A nanobody against ribosomal protein bS6: substitutions at a loop-centered interface

The target is the small ribosomal subunit protein bS6 from Bacillota; the sequence used may be one domain of it.

Target sequence: MKKYEVLYILANNLDEAAKEAQIAKYEAIVTNAGGEVTTTKWGVKKLAYPINFKSEGYYVLTEFTANADLPLEIERQMRIAKDEVLRFMIVAKD

Starting nanobody sequence: QVQLVETGGGLVQAGGSLRLSCVASGGTFRIYSMGWFRQAPGKERDFVAGILWSGGSTYYQDSVKGRFTISRDNAKNTVYLQMNSLKPEDTAVYYCKALFSDSSNPNVRTSVWGRGTLVTVSS

Predicted structure:
Amino acid sequence: MKKYEVLYILANNLDEAAKEAQIAKYEAIVTNAGGEVTTTKWGVKKLAYPINFKSEGYYVLTEFTANADLPLEIERQMRIAKDEVLRFMIVAKD
Amino acid sequence: QVQLVETGGGLVQAGGSLRLSCVASGGTFRIYSMGWFRQAPGKERDFVAGILWSGGSTYYQDSVKGRFTISRDNAKNTVYLQMNSLKPEDTAVYYCKALFSDSSNPNVRTSVWGRGTLVTVSS
């Protein structure tokens, strides 16, 4: 397994339950594949530029271990959740 | 420090049933999900079933759907695996896994493994 991180930004107008549901979904993809996760909720931050007419977002960092196809599945799920996930970036770590 | 302890493993004949339990304990913590994995000799540890602590959404490996049922008791910090119609290929060490946060640092959550319980299914 290799190490990855995903930094993603949730729409800040989501309530707490909706934010948790998004976080839990991506964590489950990793944990169900046997990967290790560490999720750090950074909270509300200003965006460097507006996304979907929003100037703030809720930042979440998830560091994880996975086989190489799993980051593609996470990306696919985040693209489907376009109303909830404003932006994401997955980086392979050495 | 959170520890997971699995119980309920043993020897059972094919077609039989077992119920595994996994109890999380150690300090003050919040659980976000729990699940079961298994490892047969010489094989990698494979996902069996998982459950989200809030809402109770469940996940199953295809090979166990309809035979195994995951459930939880939130008050006891316990996850269960009811295993029915057992087959010799279900023989493995079964591991519990949890995603949790320490209550003193609720913004950071991470995973932990149990020590495993052996399930042997004879033909």

Every structure and every outcome here is a model's prediction, and no experiment has tested them. Residues are numbered sequentially along each chain.

The first round makes two substitutions in the nanobody's third binding loop, CDR3: leucine 99 to methionine and arginine 109 to glutamate. The pair is predicted to bind far worse, so the starting design stays the reference. There, Leu99 rests against target Glu27 and Val37, while Arg109 forms salt bridges with Glu20 and Glu27 on a target helix. The variant's complex is not modelled with confidence, so its contacts cannot be read. A likely reason is charge: glutamate 109 would face two acidic residues. The part played by methionine stays unknown.

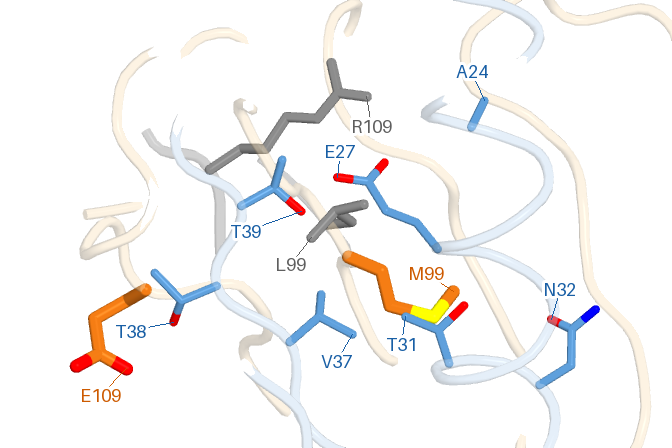
Leucine 99 to methionine and arginine 109 to glutamate, laid onto the earlier pose near target Glu27, Val37 and Thr39, with the old side chains gray, the new ones orange and the target blue. Only one of the repeated predictions is pictured each time, with dashes for its possible hydrogen bonds; the description keeps to bonds found in a majority of the models.

The next round substitutes asparagine 107 to tryptophan, also in CDR3. It is computed to be unfavorable. Residue 107 keeps its backbone-to-backbone hydrogen bond with target Lys41, but nearby Arg109 now lies close to that lysine, and Thr110 loses its side-chain hydrogen bond to the backbone of Val37. The large aromatic ring probably disturbs its neighbors more than it helps.

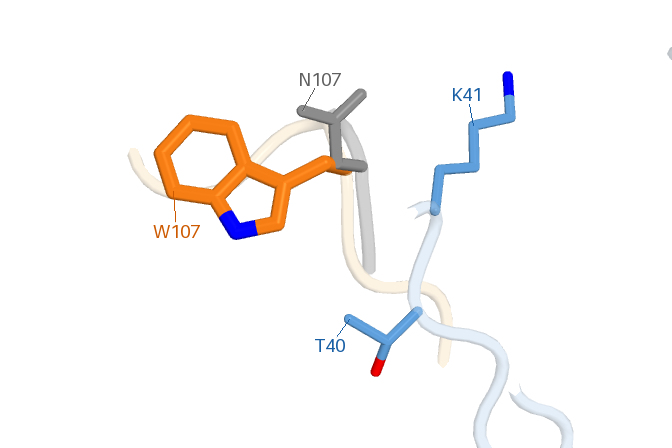
Asparagine 107 to tryptophan beside target Thr40 and Lys41.

Two CDR3 substitutions follow, asparagine 107 to tyrosine and arginine 109 to tyrosine. Together they make a far poorer predicted binder, and the reference is unchanged. No reliable pose emerges to show where the tyrosines go. Tyrosine carries no positive charge, so it cannot replace the salt bridges of Arg109 with Glu20 and Glu27; that may explain much of the loss, though this round cannot separate the two changes.

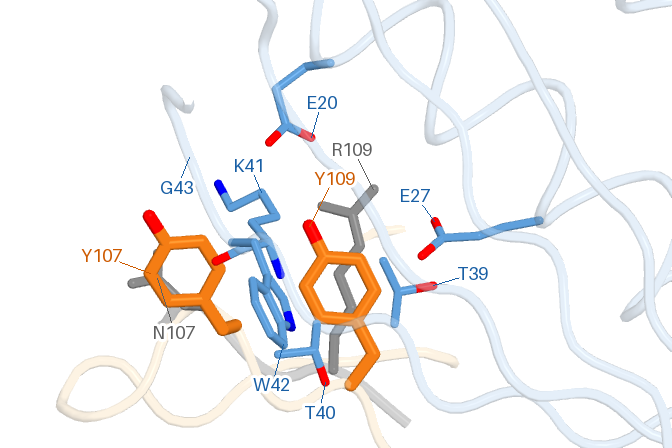
Asparagine 107 to tyrosine and arginine 109 to tyrosine, laid onto the earlier pose near target Glu20, Glu27 and Lys41.

Attention moves to the first binding loop, CDR1, with serine 33 to leucine. This variant is predicted to bind far worse. Ser33 makes no steady contact with the target in the reference, and the variant's placement is too uncertain to interpret. The contacts therefore don't explain the result; leucine's greater bulk could be disturbing the surrounding loops.

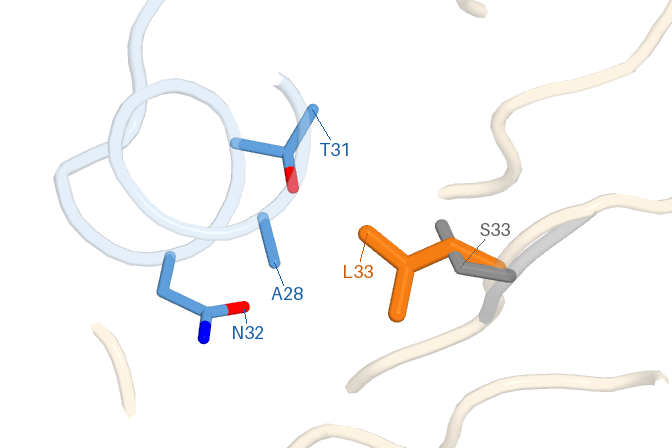
Serine 33 to leucine, laid onto the earlier pose near target Ala28, Thr31 and Asn32.

Another round pairs tyrosine 59 to serine, in the second binding loop (CDR2), with phenylalanine 100 to tyrosine in CDR3. The pair is predicted to bind better, and both substitutions are carried forward in the new reference. Tyr59 had rested on target Ala28; Ser59 only grazes Asn32. Residue 100 has no steady target contact before or after. The gain appears elsewhere: Ser111 now hydrogen-bonds to Val37 through both its backbone and its side chain. Which substitution brings this about is not resolved.

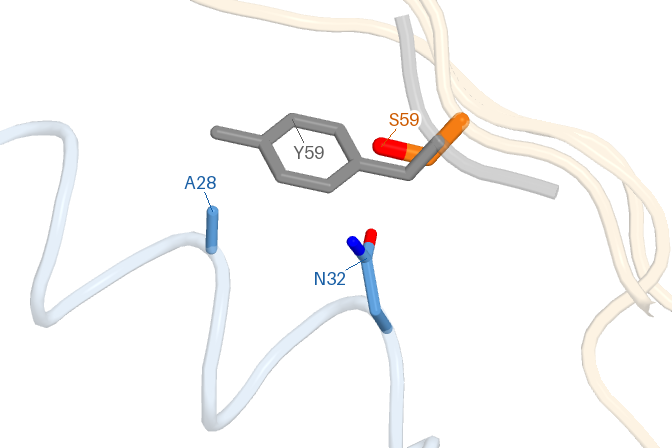
Tyrosine 59 to serine beside target Ala28 and Asn32.

From this reference, tyrosine 32 to leucine in CDR1 is combined with valine 108 to serine in CDR3. The combination is computed to be strongly unfavorable, so neither is kept. Tyr32 had a slight contact with target Glu20, which leucine loses. Val108 had lain against Thr40, where serine makes only faint contacts with Thr38, Thr39 and Thr40. Leu99 also loses Val37, although Arg109 gains contact with Thr39. Serine's smaller side chain plausibly fills the space at 108 less well, but the two effects remain entangled.

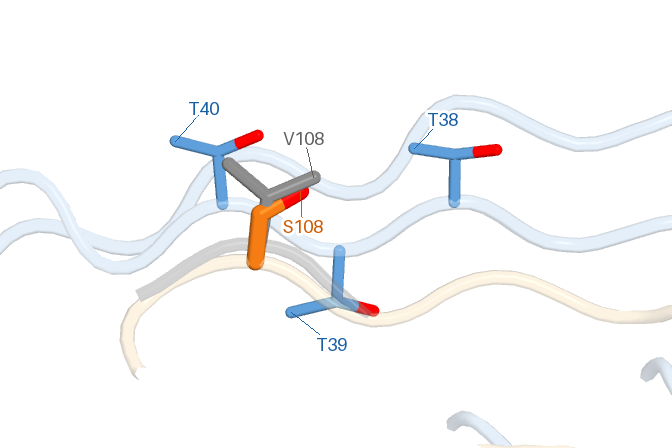
Valine 108 to serine near target Thr38, Thr39 and Thr40.

Arginine 109 to serine and serine 111 to valine, both in CDR3, come next. Together they are predicted to bind far worse, and the reference stands. Arg109 had its salt bridges to Glu20 and Glu27; Ser111 had hydrogen bonds to Glu36 and Val37. The model gives no dependable view of the replacements. Serine has no charge to offer the two glutamates, and valine's side chain cannot hydrogen-bond, so either change could contribute.

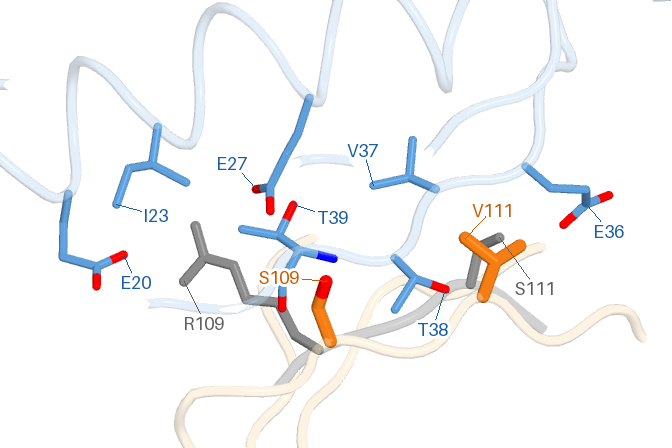
Arginine 109 to serine and serine 111 to valine, laid onto the earlier pose near target Glu20, Glu27, Glu36 and Val37.

A further round joins tyrosine 32 to arginine in CDR1 with threonine 110 to lysine in CDR3. The result is a poorer predicted binder, and neither substitution is retained. Arg32 touches Glu20 as lightly as Tyr32 did. Thr110, however, had hydrogen-bonded through its side chain to Thr38 and to the backbone of Val37, and Lys110 only brushes Val37. Asn107 and Arg109 gain contacts with Lys41 and Thr39. The lost hydrogen bonds may outweigh these gains, though the effects of the two substitutions are not separated.

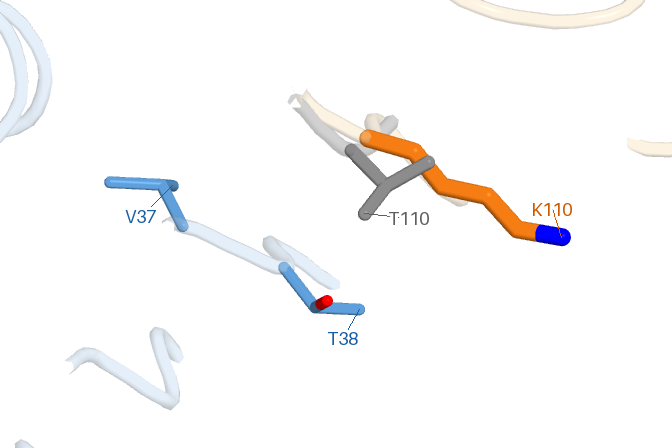
Threonine 110 to lysine near target Val37 and Thr38.

Serine 111 to asparagine is then tried alone. It is predicted to bind far worse and is not kept. The reference serine hydrogen-bonds to Glu36 and Val37, but the variant has no trustworthy pose from which to judge what asparagine does. Both residues are polar, so loss of polarity is not the answer, and the cause remains open.

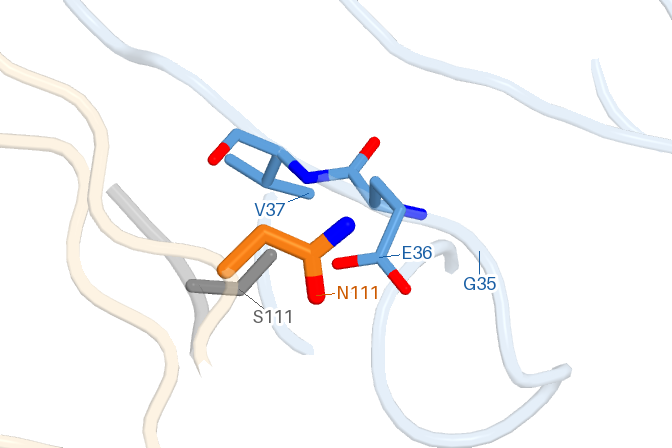
Serine 111 to asparagine, laid onto the earlier pose near target Gly35, Glu36 and Val37.

The same serine 111 to asparagine now comes together with glycine 55 to aspartate in CDR2. This pair is computed to be favorable, and both substitutions enter the reference. Asn111 lies against Glu36 and hydrogen-bonds through its side chain to the backbone of Val37. Asp55 makes no steady contact with the target. Against the previous round, adding Asp55 changes the outcome, yet the contacts don't show how, and Asp55 has not been tested without Asn111.

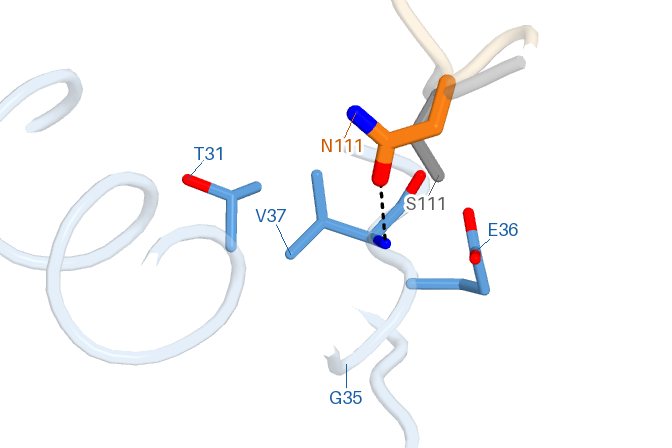
Serine 111 to asparagine near target Thr31, Gly35, Glu36 and Val37.

Valine 108 to threonine in CDR3 is next. Its predicted binding is about the same, so the reference keeps valine. Val108 rests on Thr40, whereas Thr108 hydrogen-bonds to it. The two side chains are close in size, and threonine's polarity suits its polar partner, which may be why the exchange costs little.

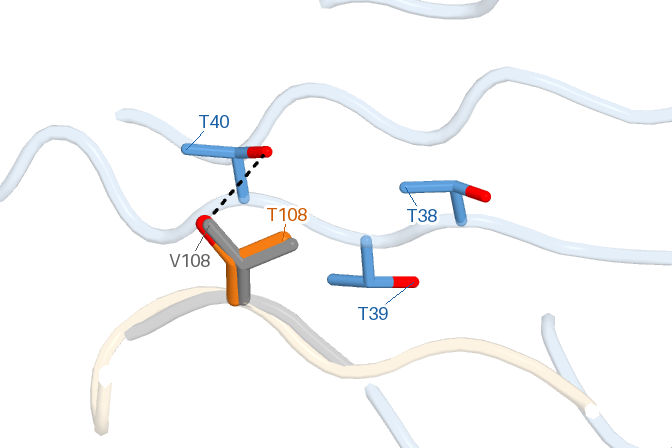
Valine 108 to threonine near target Thr38, Thr39 and Thr40.

Valine 108 to serine returns, this time with arginine 109 to histidine. The pair is a far poorer predicted binder, and the reference holds. His109 hydrogen-bonds to Glu27 and Lys41 and keeps the backbone pairing with Thr39, but the salt bridges to Glu20 and Glu27 are gone. Ser108 has only slight contacts, and Thr110 loses its contacts with Val37 and Thr38. Histidine's weaker tendency to carry a positive charge is a plausible factor, with serine's share unresolved.

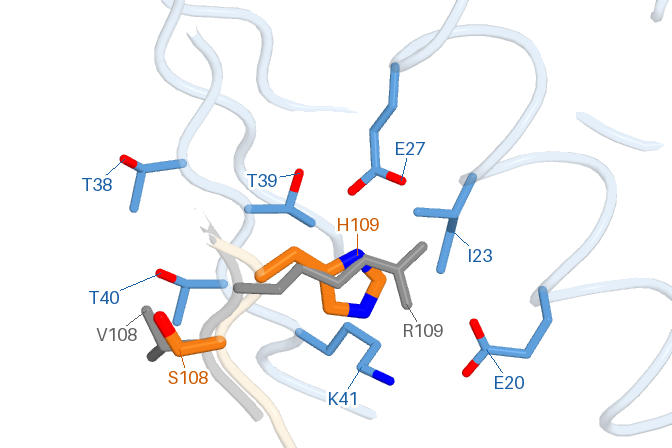
Arginine 109 to histidine and valine 108 to serine near target Glu20, Glu27, Thr39 and Lys41.

Arginine 109 to tyrosine is now made on its own. It is predicted to bind far worse, and arginine stays. The variant's position cannot be assigned reliably, but the reference shows what is at stake: salt bridges to Glu20 and Glu27. Tyrosine's ring offers size without the positive charge, which probably matters here.

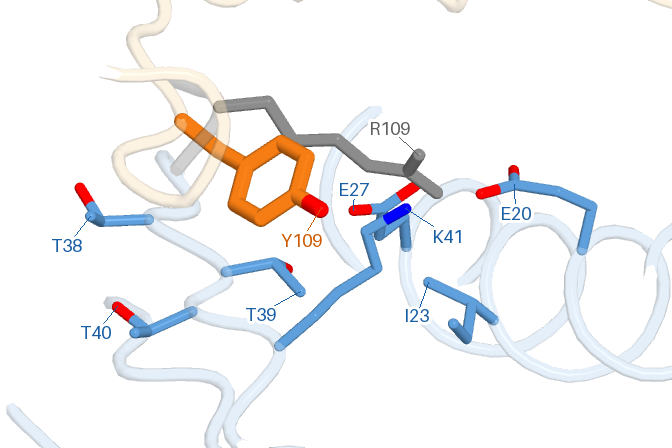
Arginine 109 to tyrosine, laid onto the earlier pose near target Glu20, Glu27 and Lys41.

Its neighbor is tested alone as well, with asparagine 107 to tyrosine. This too is computed to be strongly unfavorable, and asparagine remains. Asn107 shares a backbone-to-backbone hydrogen bond with Lys41; Tyr107 instead lies against Glu16 and Glu20. The bulky ring seems to be accommodated only by giving up that pairing.

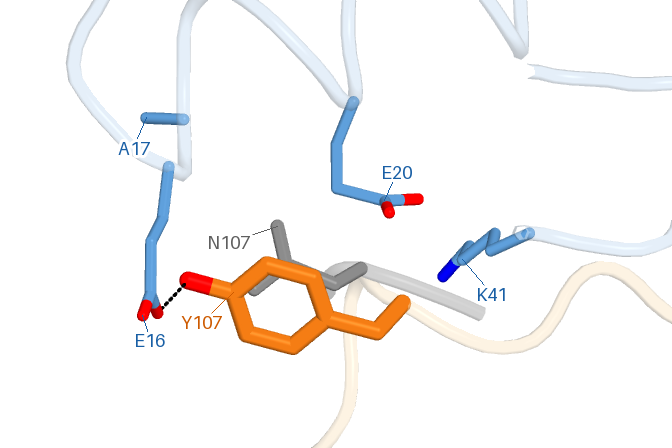
Asparagine 107 to tyrosine, with the old binder laid onto the new pose, near target Glu16, Glu20 and Lys41.

Position 111 changes again, from asparagine 111 to glycine. The variant is predicted to bind better, and glycine is carried forward. Asn111 had contacted Glu36 and hydrogen-bonded to the backbone of Val37; Gly111 scarcely meets Val37. Phe37, in the framework, also loses its contact with Gly34. In return, Arg109 gains contact with Ile23 and no longer sits close to the like-charged Lys41. Easing that repulsion may help, but the contacts only partly account for the gain.

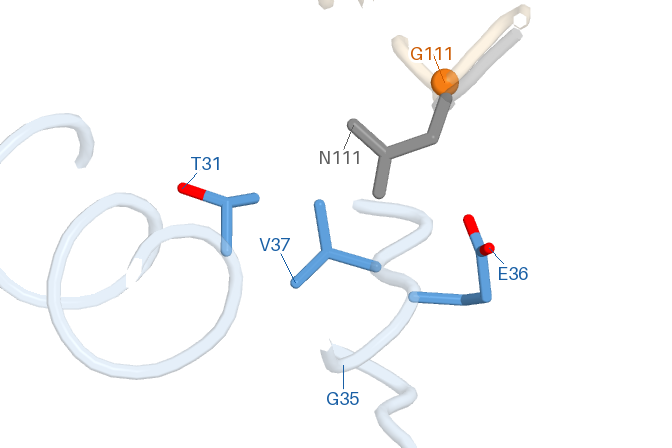
Asparagine 111 to glycine near target Thr31, Gly35, Glu36 and Val37.

The following round combines serine 59 to tyrosine with glycine 111 to asparagine. It is predicted to bind worse, so Ser59 and Gly111 stay. Tyr59 recovers contact with Ala28, Asn111 recovers Glu36 and Val37, and framework Trp113 also lies against Glu36. More contacts thus accompany a poorer prediction, and the contacts offer no explanation.

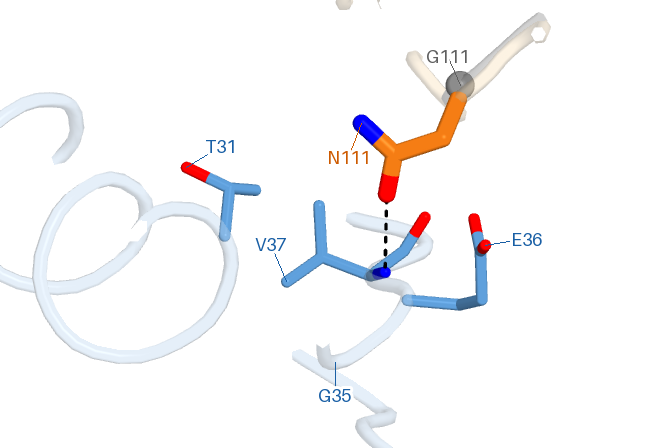
Glycine 111 to asparagine near target Thr31, Gly35, Glu36 and Val37.

Leucine 99 to phenylalanine and valine 108 to isoleucine are made together in CDR3. The pair is computed to be far less favorable, leaving the reference as it was. Leu99 touches Glu27 and Val37, and Val108 touches Thr40, but the variant's arrangement is uncertain. Both new side chains are larger, so crowding is a reasonable guess, without showing which one matters.

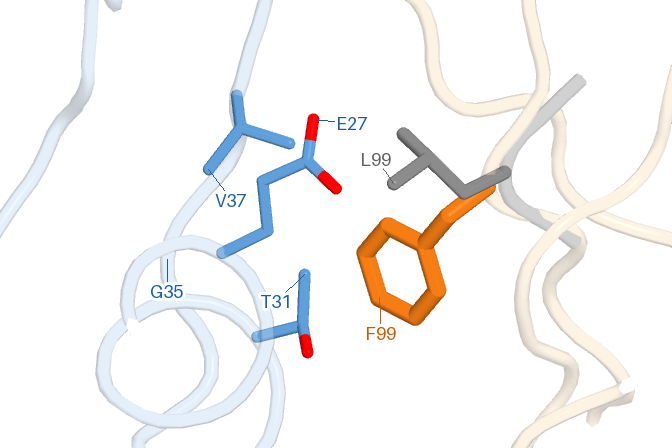
Leucine 99 to phenylalanine, laid onto the earlier pose near target Glu27, Thr31, Gly35 and Val37.

Valine 108 to proline is tested by itself. It is predicted to bind far worse, and valine is kept. The contact with Thr40 can no longer be traced in a credible pose. Proline restricts the backbone, which may disturb the loop where neighboring residues 107 and 109 pair with the target strand.

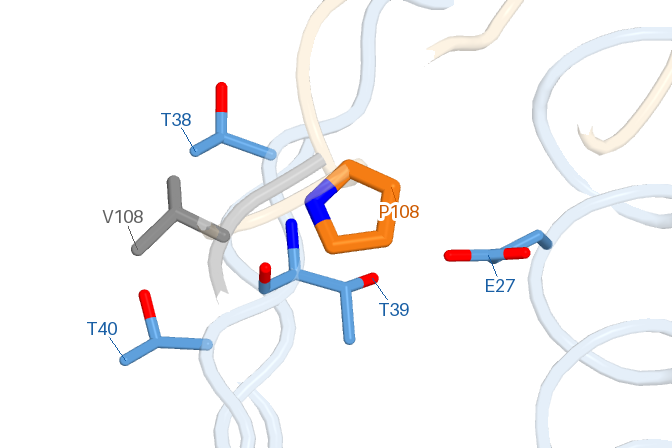
Valine 108 to proline, laid onto the earlier pose near target Glu27, Thr38, Thr39 and Thr40.

Leucine 99 to isoleucine closes the series. Predicted binding is about the same, and the reference keeps leucine. Ile99 rests on Thr31 rather than Glu27 and Val37, while Ser59 gains a hydrogen bond to Asn32 and Arg109 gains contact with Glu27. The two side chains are similarly sized and nonpolar, which fits the small effect.

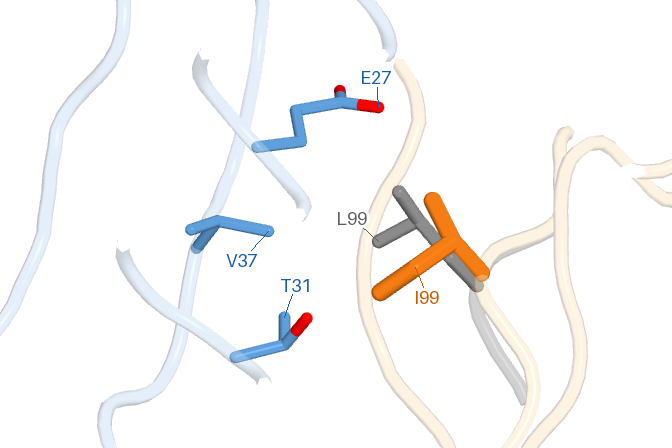
Leucine 99 to isoleucine near target Glu27, Thr31 and Val37.

The best design overall is therefore the one from the asparagine 111 to glycine round. It carries Asp55, Ser59, Tyr100 and Gly111, and is predicted to bind far better than the starting nanobody.

Final nanobody sequence: QVQLVETGGGLVQAGGSLRLSCVASGGTFRIYSMGWFRQAPGKERDFVAGILWSDGSTSYQDSVKGRFTISRDNAKNTVYLQMNSLKPEDTAVYYCKALYSDSSNPNVRTGVWGRGTLVTVSS

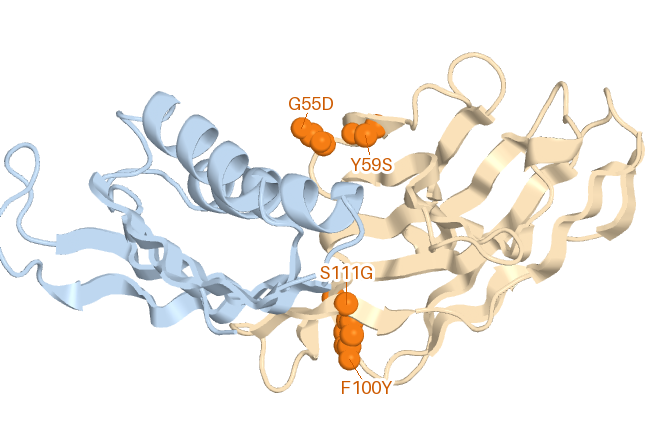
The whole final complex, with the target pale blue, the nanobody pale orange and the side chains that differ from the start shown as orange spheres.

For this target, the predictions favor a binder whose CDR3 lies along the strand from Val37 to Lys41 and reaches the helix bearing Glu20 and Glu27. Position 109 needs arginine: its positive charge matches those glutamates, and every replacement tried coincides with a far worse prediction, with tyrosine showing this alone. Position 107 favors asparagine over large aromatic rings. Position 108 accepts valine or threonine; proline is strongly disfavored, and serine and isoleucine appear only in losing pairs. Position 99 suits leucine or isoleucine, while methionine and phenylalanine remain unresolved because they were tested in pairs. Threonine at 110 offers useful hydrogen bonds, and its replacement by lysine accompanied a loss. Glycine is the best choice seen at 111, although the response there depends on the rest of the design. Serine at 59 belongs to the best design, but its own contribution is not isolated. Above all, the predictions caution against judging a substitution by how many contacts it adds, and against enlarging residues such as Ser33 merely because they don't touch the target.